# Reshaping a nanobody against a CGNR zinc finger protein

The surface our nanobody covers combines a cysteine-rich loop with exposed backbone, several arginines, and a patch built around a proline. It belongs to a zinc finger CGNR domain-containing protein. All the structures and outcomes here are computed predictions, so real binding may differ.

Here is the target: MVTPMRGPPHSIPSGMPDPRPHLGEPLALDLLNTRWNSDGPQDLLTDTTGLDIWLTSAGLAGRATADEATRAAVLAARDAIHDVVRTDDPRARAALNAVLAHGRIRRTLTESGPAAEPEVADPAWLPAWLAAANLLDLLAAAPDRIRQCAHEECVLFFYDTSKNGTRRWHSMATCGNRAKAARHYAKKS

And here is the starting nanobody: QVQLVESGGGLVQAGGSLRLSCGASGTISYINVMGWYRQASGKQRELVASITVNRVTEYADSVKGRFTISRDNAKNTVYLQMNSLKPEDTAVYYCKARETDKWWAYHYWGQGTQVTVSS

The predicted pose of the binder on its target:
């Protein structure tokens, strides 16, 4: 069963399964993957019910409220992250930094050793801030492993954790095998 | 809108080499994949090689070990180094680029450059 966007937005009951085709990426990329194309454009974040689904899937349900203020903040972070992963543009950097300005890191010493804890004064900005901060972690670790699927019509993002850094597809079962089959058929034609 | 311009085609003897170039220009956002396709007379257009913005490559079996694709992201330019050319490599070679946005992928093609390999 496919759940594409249908008519004007309406409430979806709490606890509905996440309808997205690809889960499990780091938070910044998981946020980008709230948009996908399945017989037309799909967007999980069109309303607060979709936001609740995303917060639950991201493990943030107990830390944030699925309200319009939070949705607006998360949408701003999604756009900023999308622009940063695609362009080297000062405006993209400024937009991301505007999201990051809503929080800071407090360093502490705990029983288990040094810790760095996020502080985000406005709770509506916490999920947005965490996603933007996660992008910084990915950029610091391996920016060239932030990838968009190379299959012709796919727009999903993934973080390539393969040994050799050679993944082209978000899923071999979905996009990789289709691309290989298409090349093989075209060559024999 | 993205415009692709190929160069570097021509006539070469079997065993020889050519280097194709394709530059993208215009209003460019994010070109995720660039590549080369070829079409021999009377045949379907087929993938020769492609390369992602992160330089992950893909080759047709018939050209592996002989052809090398590379990419200059700053210039939005893709190259195809073609060594050990065979008469079977004779075709029009087309540059292709895949540009993406939020929900959509856009595909652009060059006008093609003829490669002819004489025996």
């Amino acid at each position: 069963m496919v759940t594409p966007m249908r008519g004007p937005p309406h409430s979806i009951p709490s606890g509905m399964p996440d309808p997205r085709p690809h889960l499990g990426e780091p938070l910044a990329l998981d946020l980008l993957n709230t948009r996908w194309n399945s017989d037309g454009p799909q967007d999980l974040l069109t309303d607060t019910t979709g936001l609740d689904i995303w917060l639950t899937s991201a493990g943030l349900a107990g830390r944030a409220t699925a309200d319009e203020a939070t949705r607006a903040a998360v949408l701003a972070a999604r756009d900023a992250i999308h622009d940063v992963v695609r362009t080297d543009d000062p405006r993209a950097r400024a937009a991301l930094n505007a999201v990051l300005a809503h929080g800071r890191i407090r360093r502490t010493l705990t029983e288990s050793g040094p810790a760095a804890e996020p502080e985000v004064a406005d709770p509506a900005w916490l999920p947005a801030w965490l996603a933007a901060a996660n992008l910084l972690d990915l950029l610091a670790a391996a920016p060239d492993r932030i990838r968009q699927c190379a299959h012709e019509e796919c727009v999903l993002f993934f973080y390539d954790t393969s040994k050799n850094g050679t993944r082209r597809w978000h899923s071999m079962a979905t996009c990789g095998n289709r691309a290989k089959a298409a090349r093989h058929y075209a060559k024999k034609s | 809108q993205v415009q692709l311009v190929e160069s570097g085609g021509g006539l070469v003897q079997a065993g020889g080499s050519l280097r194709l170039s394709c530059g993208a220009s215009g209003t460019i956002s994010y070109i995720n994949v660039m590549g080369w396709y070829r079409q021999a007379s009377g045949k379907q257009r087929e993938l020769v090689a492609s390369i992602t913005v992160n330089r992950v490559t893909e080759y047709a079996d018939s050209v592996k070990g002989r052809f090398t694709i590379s990419r200059d992201n700053a210039k939005n330019t893709v190259y195809l180094q073609m060594n050990s050319l065979k008469p079977e490599d004779t075709a029009v070679y087309y540059c292709k680029a895949r540009e993406t946005d939020k929900w959509w992928a856009y595909h652009y093609w060059g006008q093609g450059t003829q490669v002819t390999v004489s025996s």

We number each chain sequentially, without an antibody scheme. The binder's CDR1 loop meets target R86, C149 and A150, while CDR2 gathers around target R168. CDR3 reaches from the target's C149 to C154 loop across to its P41 patch. We compare each design with the baseline, the best design so far.

## V56->I

We begin with V56->I in CDR2, and predicted binding is stronger. Valine rests against target T166 and R168, with a backbone hydrogen bond to R168. Isoleucine keeps all that and also reaches target R147, although binder W103 loses contact with target W36. The extra carbon may help by covering the arginine's nonpolar stem. This becomes our baseline.

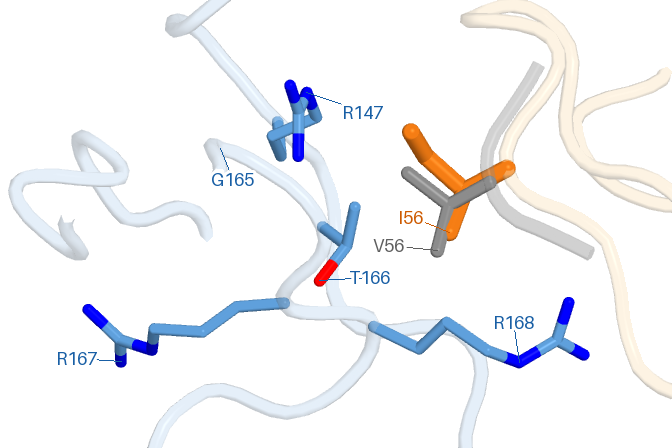
V56->I, with the old side chain gray, the new one orange, and target residues including R147, T166 and R168 blue. Only one of the repeated predictions is pictured each time, with dashes for its possible hydrogen bonds; the text goes by what most predictions agree on, which may be fewer bonds.

## N54->Q

Nearby, N54->Q has a negative predicted effect. Asparagine lies against target R147; the longer glutamine adds contact with target D144 and a hydrogen bond to the backbone of target I146. Elsewhere, binder H107 loses its hydrogen bond to target E152, which might offset those gains. We keep the baseline.

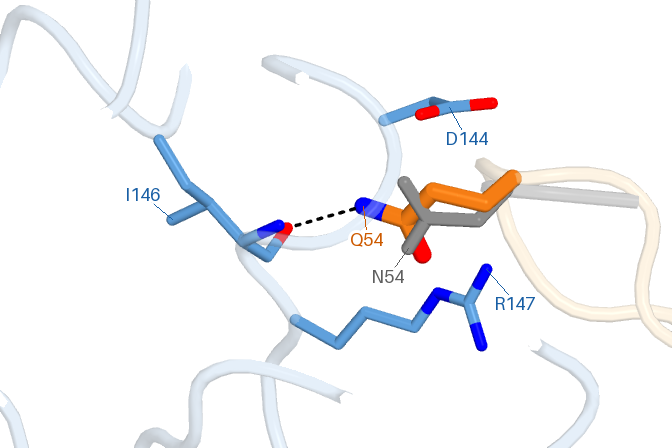
N54->Q beside target D144, I146 and R147, with the old binder overlaid on the new pose.

## T52->A, T100->Y and D101->H

With T52->A, T100->Y and D101->H together, predicted binding is far weaker. In the baseline, binder T52 touches target R168, T100 hydrogen-bonds to target R86 and Q148, and D101 grazes target H82 and R86. The variant cannot be placed reliably, so we can neither read new contacts nor blame one substitution.

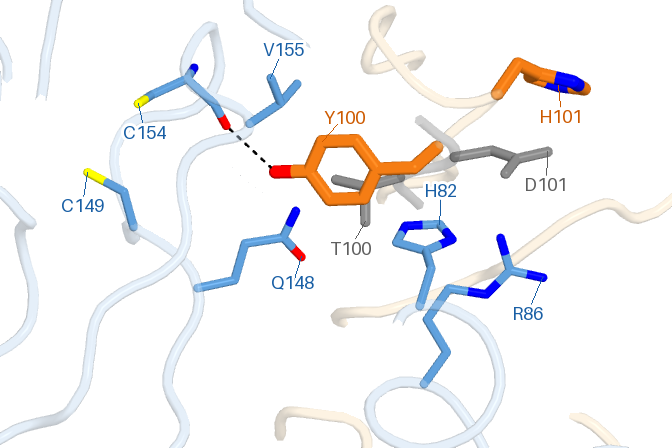
T100->Y and D101->H near target H82, R86, Q148 and V155.

## R98->K and W104->Y

In CDR3, R98->K with W104->Y makes predicted binding stronger. Arginine hydrogen-bonds to the target backbone at C149, H151, E152 and C154. Lysine, whose charged tip suits backbone carbonyls, keeps these bonds except the one to E152. Tyrosine sits against target P41, as tryptophan does.

Meanwhile, binder N32 gains contact with target Q148 and a hydrogen bond to the C149 backbone, and binder T100 meets target V155. The loops may settle better, but we cannot divide the credit. Both substitutions enter the baseline.

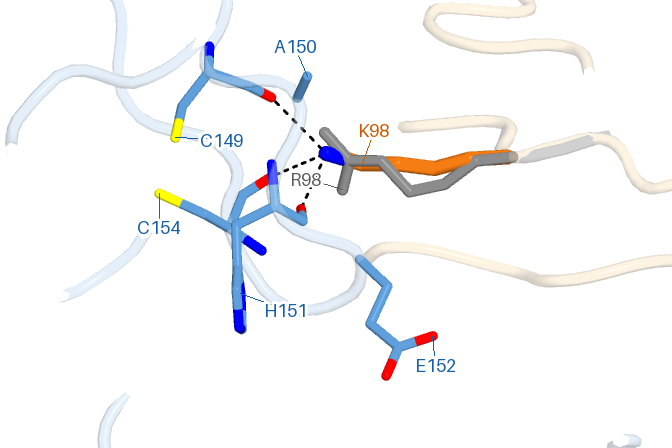
R98->K at target C149, H151, E152 and C154, with the old binder overlaid on the new pose.

## H107->N

H107->N leaves predicted binding about the same. Either side chain touches target E152 and hydrogen-bonds to its backbone, so this CDR3 position seems not to need a ring. The baseline keeps histidine.

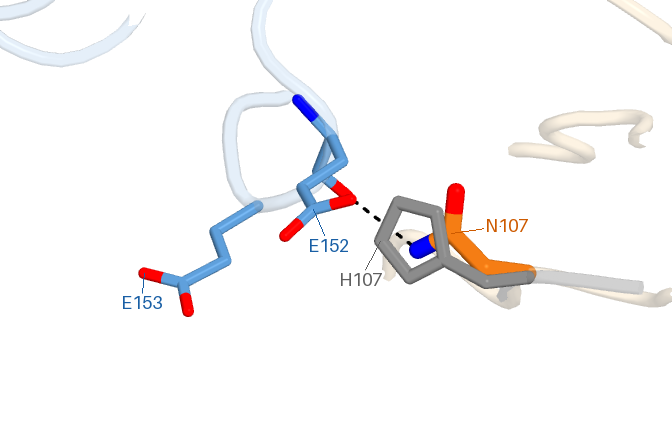
H107->N beside target E152 and E153.

## W103->V

The predicted effect of W103->V in CDR3 is strongly negative. Tryptophan spreads across target R35, P41 and D43 and hydrogen-bonds to the backbone of target Q42. Valine touches target R35, W36 and P41 and retains a backbone bond to target N37, but loses the D43 and Q42 interactions. The binder also shifts, costing its T100 and A105 contacts. The broad ring probably anchors the loop, and it stays.

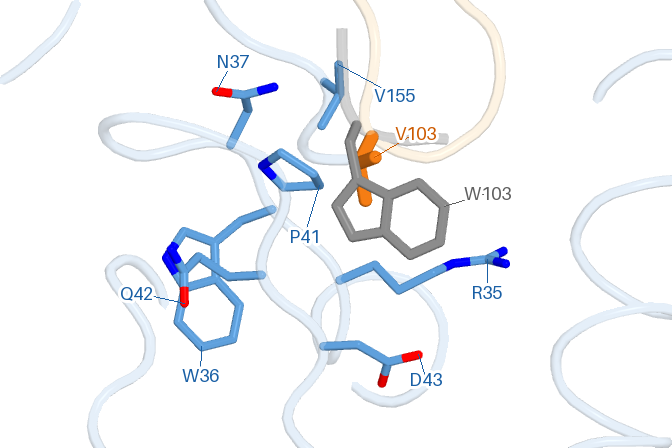
W103->V among target R35, W36, N37, P41, Q42 and D43.

## Y108->W

For Y108->W, at the end of CDR3, the predicted effect is neutral. Neither ring makes lasting contact with the target, and the baseline stands.

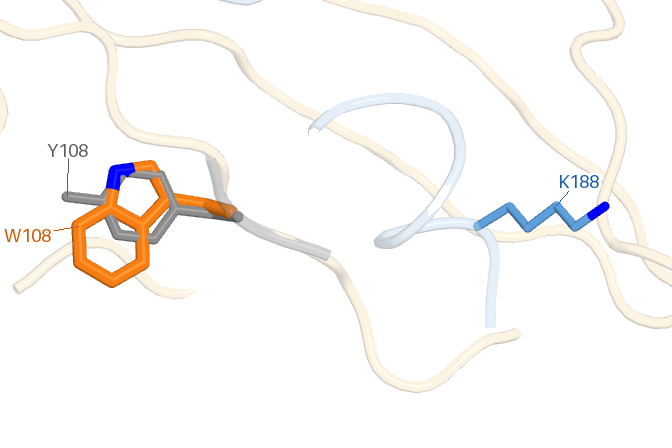
Y108->W shown with target K188.

## T52->W and K96->Y

Pairing T52->W with K96->Y gives much weaker predicted binding. We replace a small CDR2 residue against target R168 and a CDR3 lysine that forms a salt bridge with target E152. Crowding or lost charge could be responsible, but the new arrangement is too uncertain to tell. Neither is kept.

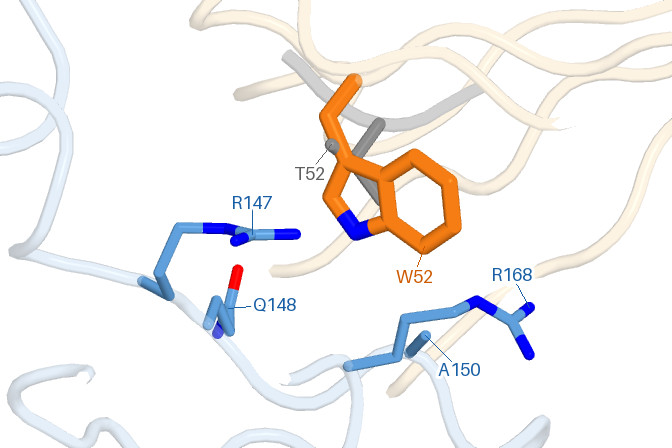
T52->W near target R147, Q148, A150 and R168.

## I56->V, K98->R and Y104->E

Now take I56->V, K98->R and Y104->E: the predicted effect is strongly negative. The first two restore starting residues, and position 56 loses target R147. Glutamate at 104 trades contact with target P41 for a hydrogen bond to target N37. Aromatic rings suit proline's nonpolar face, so that trade may be costly, though the reversals could contribute too. We keep the baseline.

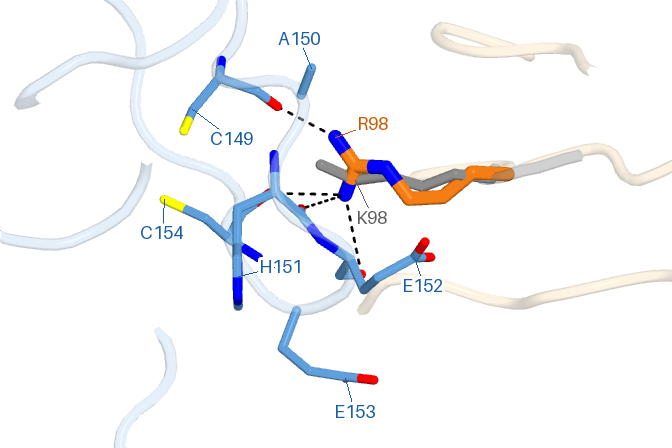
K98->R beside the target loop from C149 to C154.

## S50->T and D101->I

Predicted binding is far weaker with S50->T and D101->I. Threonine preserves serine's hydrogen bond to target R168, and position 101 only brushes the target either way. Binder T100 loses target V155, and binder K102 leaves target R35. These changes do not readily explain so large a drop. We keep neither substitution.

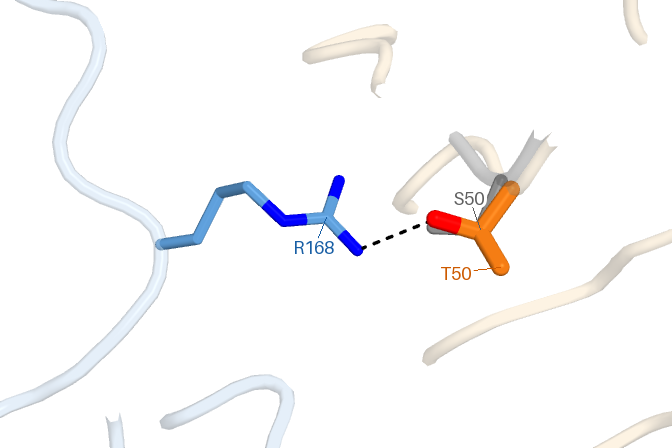
S50->T beside target R168.

## E58->Y

In CDR2, E58->Y has a large negative predicted effect. Glutamate forms salt bridges with target R168 and R183, whereas neutral tyrosine hardly reaches either. Binder S29 and N32 lose hydrogen bonds as well. Negative charge appears valuable beside these arginines, and glutamate stays.

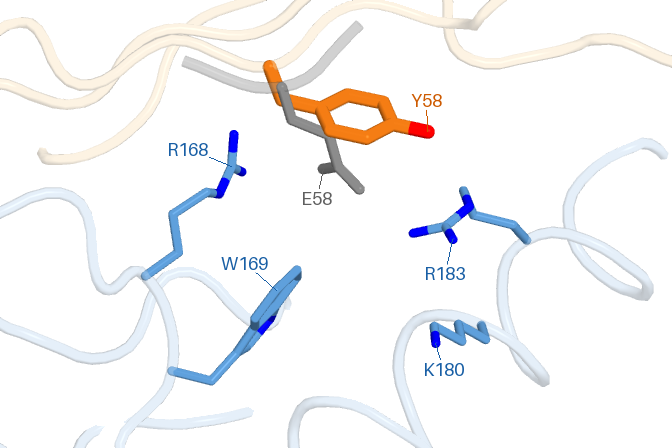
E58->Y near target R168, W169, K180 and R183.

## N32->G

Over in CDR1, N32->G weakens predicted binding. Asparagine touches target Q148 and hydrogen-bonds to the backbone of target C149. Glycine has no side chain and holds neither contact, which plausibly explains the loss. The baseline is unchanged.

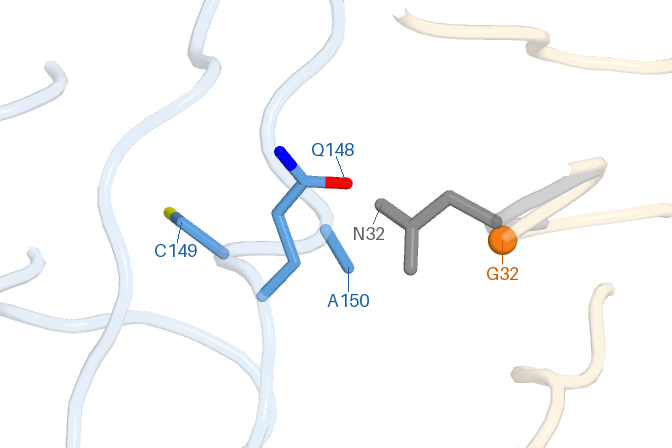
N32->G beside target Q148, C149 and A150.

## Y108->I

Y108->I makes no appreciable difference to predicted binding. Like the aromatic residues at this position, isoleucine finds no stable partner on the target. We keep tyrosine.

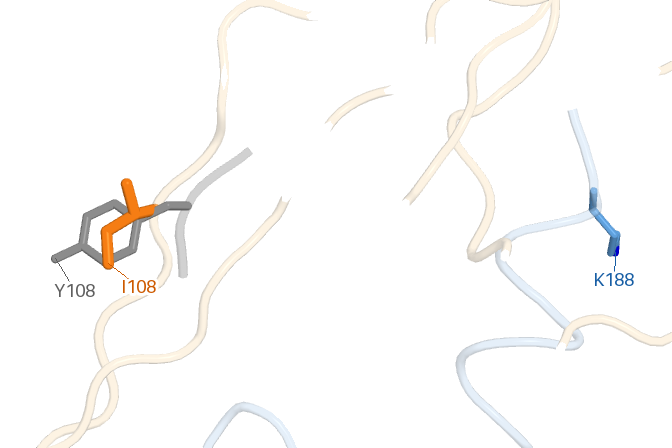
Y108->I shown with target K188.

## W103->I and H107->K

Combining W103->I and H107->K leaves predicted binding far weaker. The original residues engage the target's P41 patch and E152, respectively, and the variant has no dependable placement. Losing the large ring is a reasonable suspect, given the valine result, but lysine may share the blame. Both are set aside.

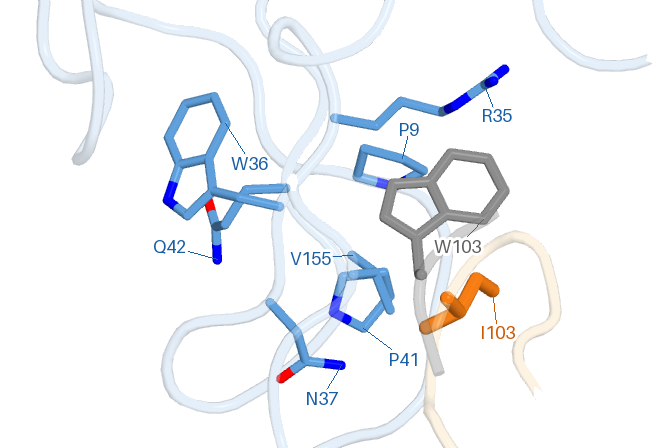
W103->I near target R35, P41 and Q42, with the variant overlaid on the earlier design's pose.

## N54->Q, Y106->T and H107->N

For N54->Q, Y106->T and H107->N together, the predicted effect is positive. Glutamine keeps target R147 and adds a hydrogen bond to the backbone of target I146. Position 106 has no persistent contact before or after, and N107 preserves histidine's interactions with target E152. Elsewhere, binder D101 gains a salt bridge to target R86 and binder W103 settles against target Q42, while binder T100 loses its bond to R86 and its contact with target V155.

Remember that, alone on earlier baselines, N54->Q is unfavorable and H107->N is neutral. The benefit may therefore come from T106, the combination or the changed background. All three enter the baseline.

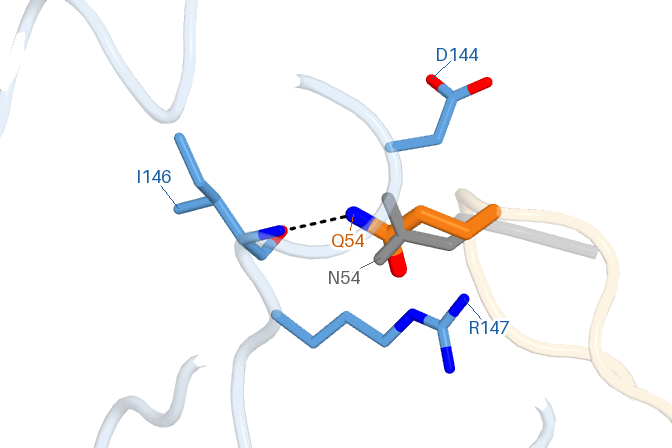
N54->Q beside target D144, I146 and R147.

## I56->V

With I56->V alone, predicted binding is essentially unchanged. Valine gives up target R147 while holding target T166 and R168. Isoleucine's earlier advantage thus seems to depend on context, perhaps on binder Q54 next to that same R147. The baseline retains isoleucine.

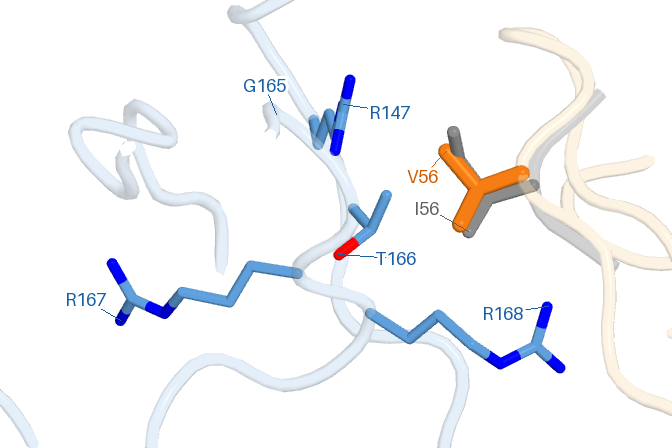
I56->V near target R147, T166 and R168.

## K96->W

The predicted effect of K96->W is negative. Tryptophan still touches target E152 but cannot replace lysine's salt bridge, suggesting that charge matters more than bulk here. Lysine stays.

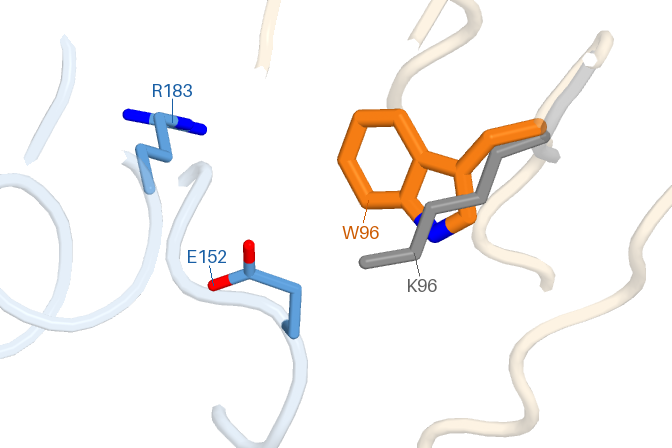
K96->W shown with target E152 and R183.

## What this target asks of a binder

Our best design carries N54->Q, V56->I, R98->K, W104->Y, Y106->T and H107->N. Its predicted binding is far stronger than the starting nanobody's, and its interface is modelled with confidence.

Here is its sequence: QVQLVESGGGLVQAGGSLRLSCGASGTISYINVMGWYRQASGKQRELVASITVQRITEYADSVKGRFTISRDNAKNTVYLQMNSLKPEDTAVYYCKAKETDKWYATNYWGQGTQVTVSS

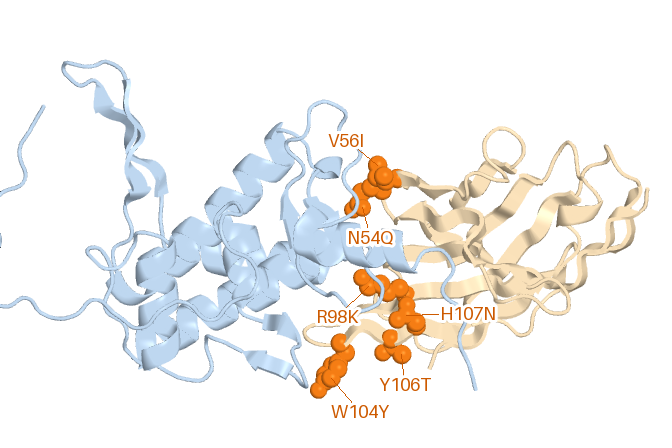
The whole final complex, with the target pale blue, the binder pale orange, and side chains that differ from the start as orange spheres.

So what do the predictions favor? They favor a broad tryptophan at binder position 103 on the target's P41 patch, probably with an aromatic neighbor at 104. They favor matched charges: binder E58 against target R168 and R183, and binder K96 against target E152. And they favor hydrogen-bond donors, N32 and K98 in our binder, facing the backbone of the target's cysteine-rich loop.

Binder position 56 suits a branched nonpolar side chain, 107 accepts histidine or asparagine, and 108 is tolerant. The predictions argue against shrinking W103, removing the N32 side chain, or exchanging the charges at 58 and 96 for aromatic bulk. Be cautious at 50, 52, 100 and 101 too, although the evidence there comes only from combined substitutions.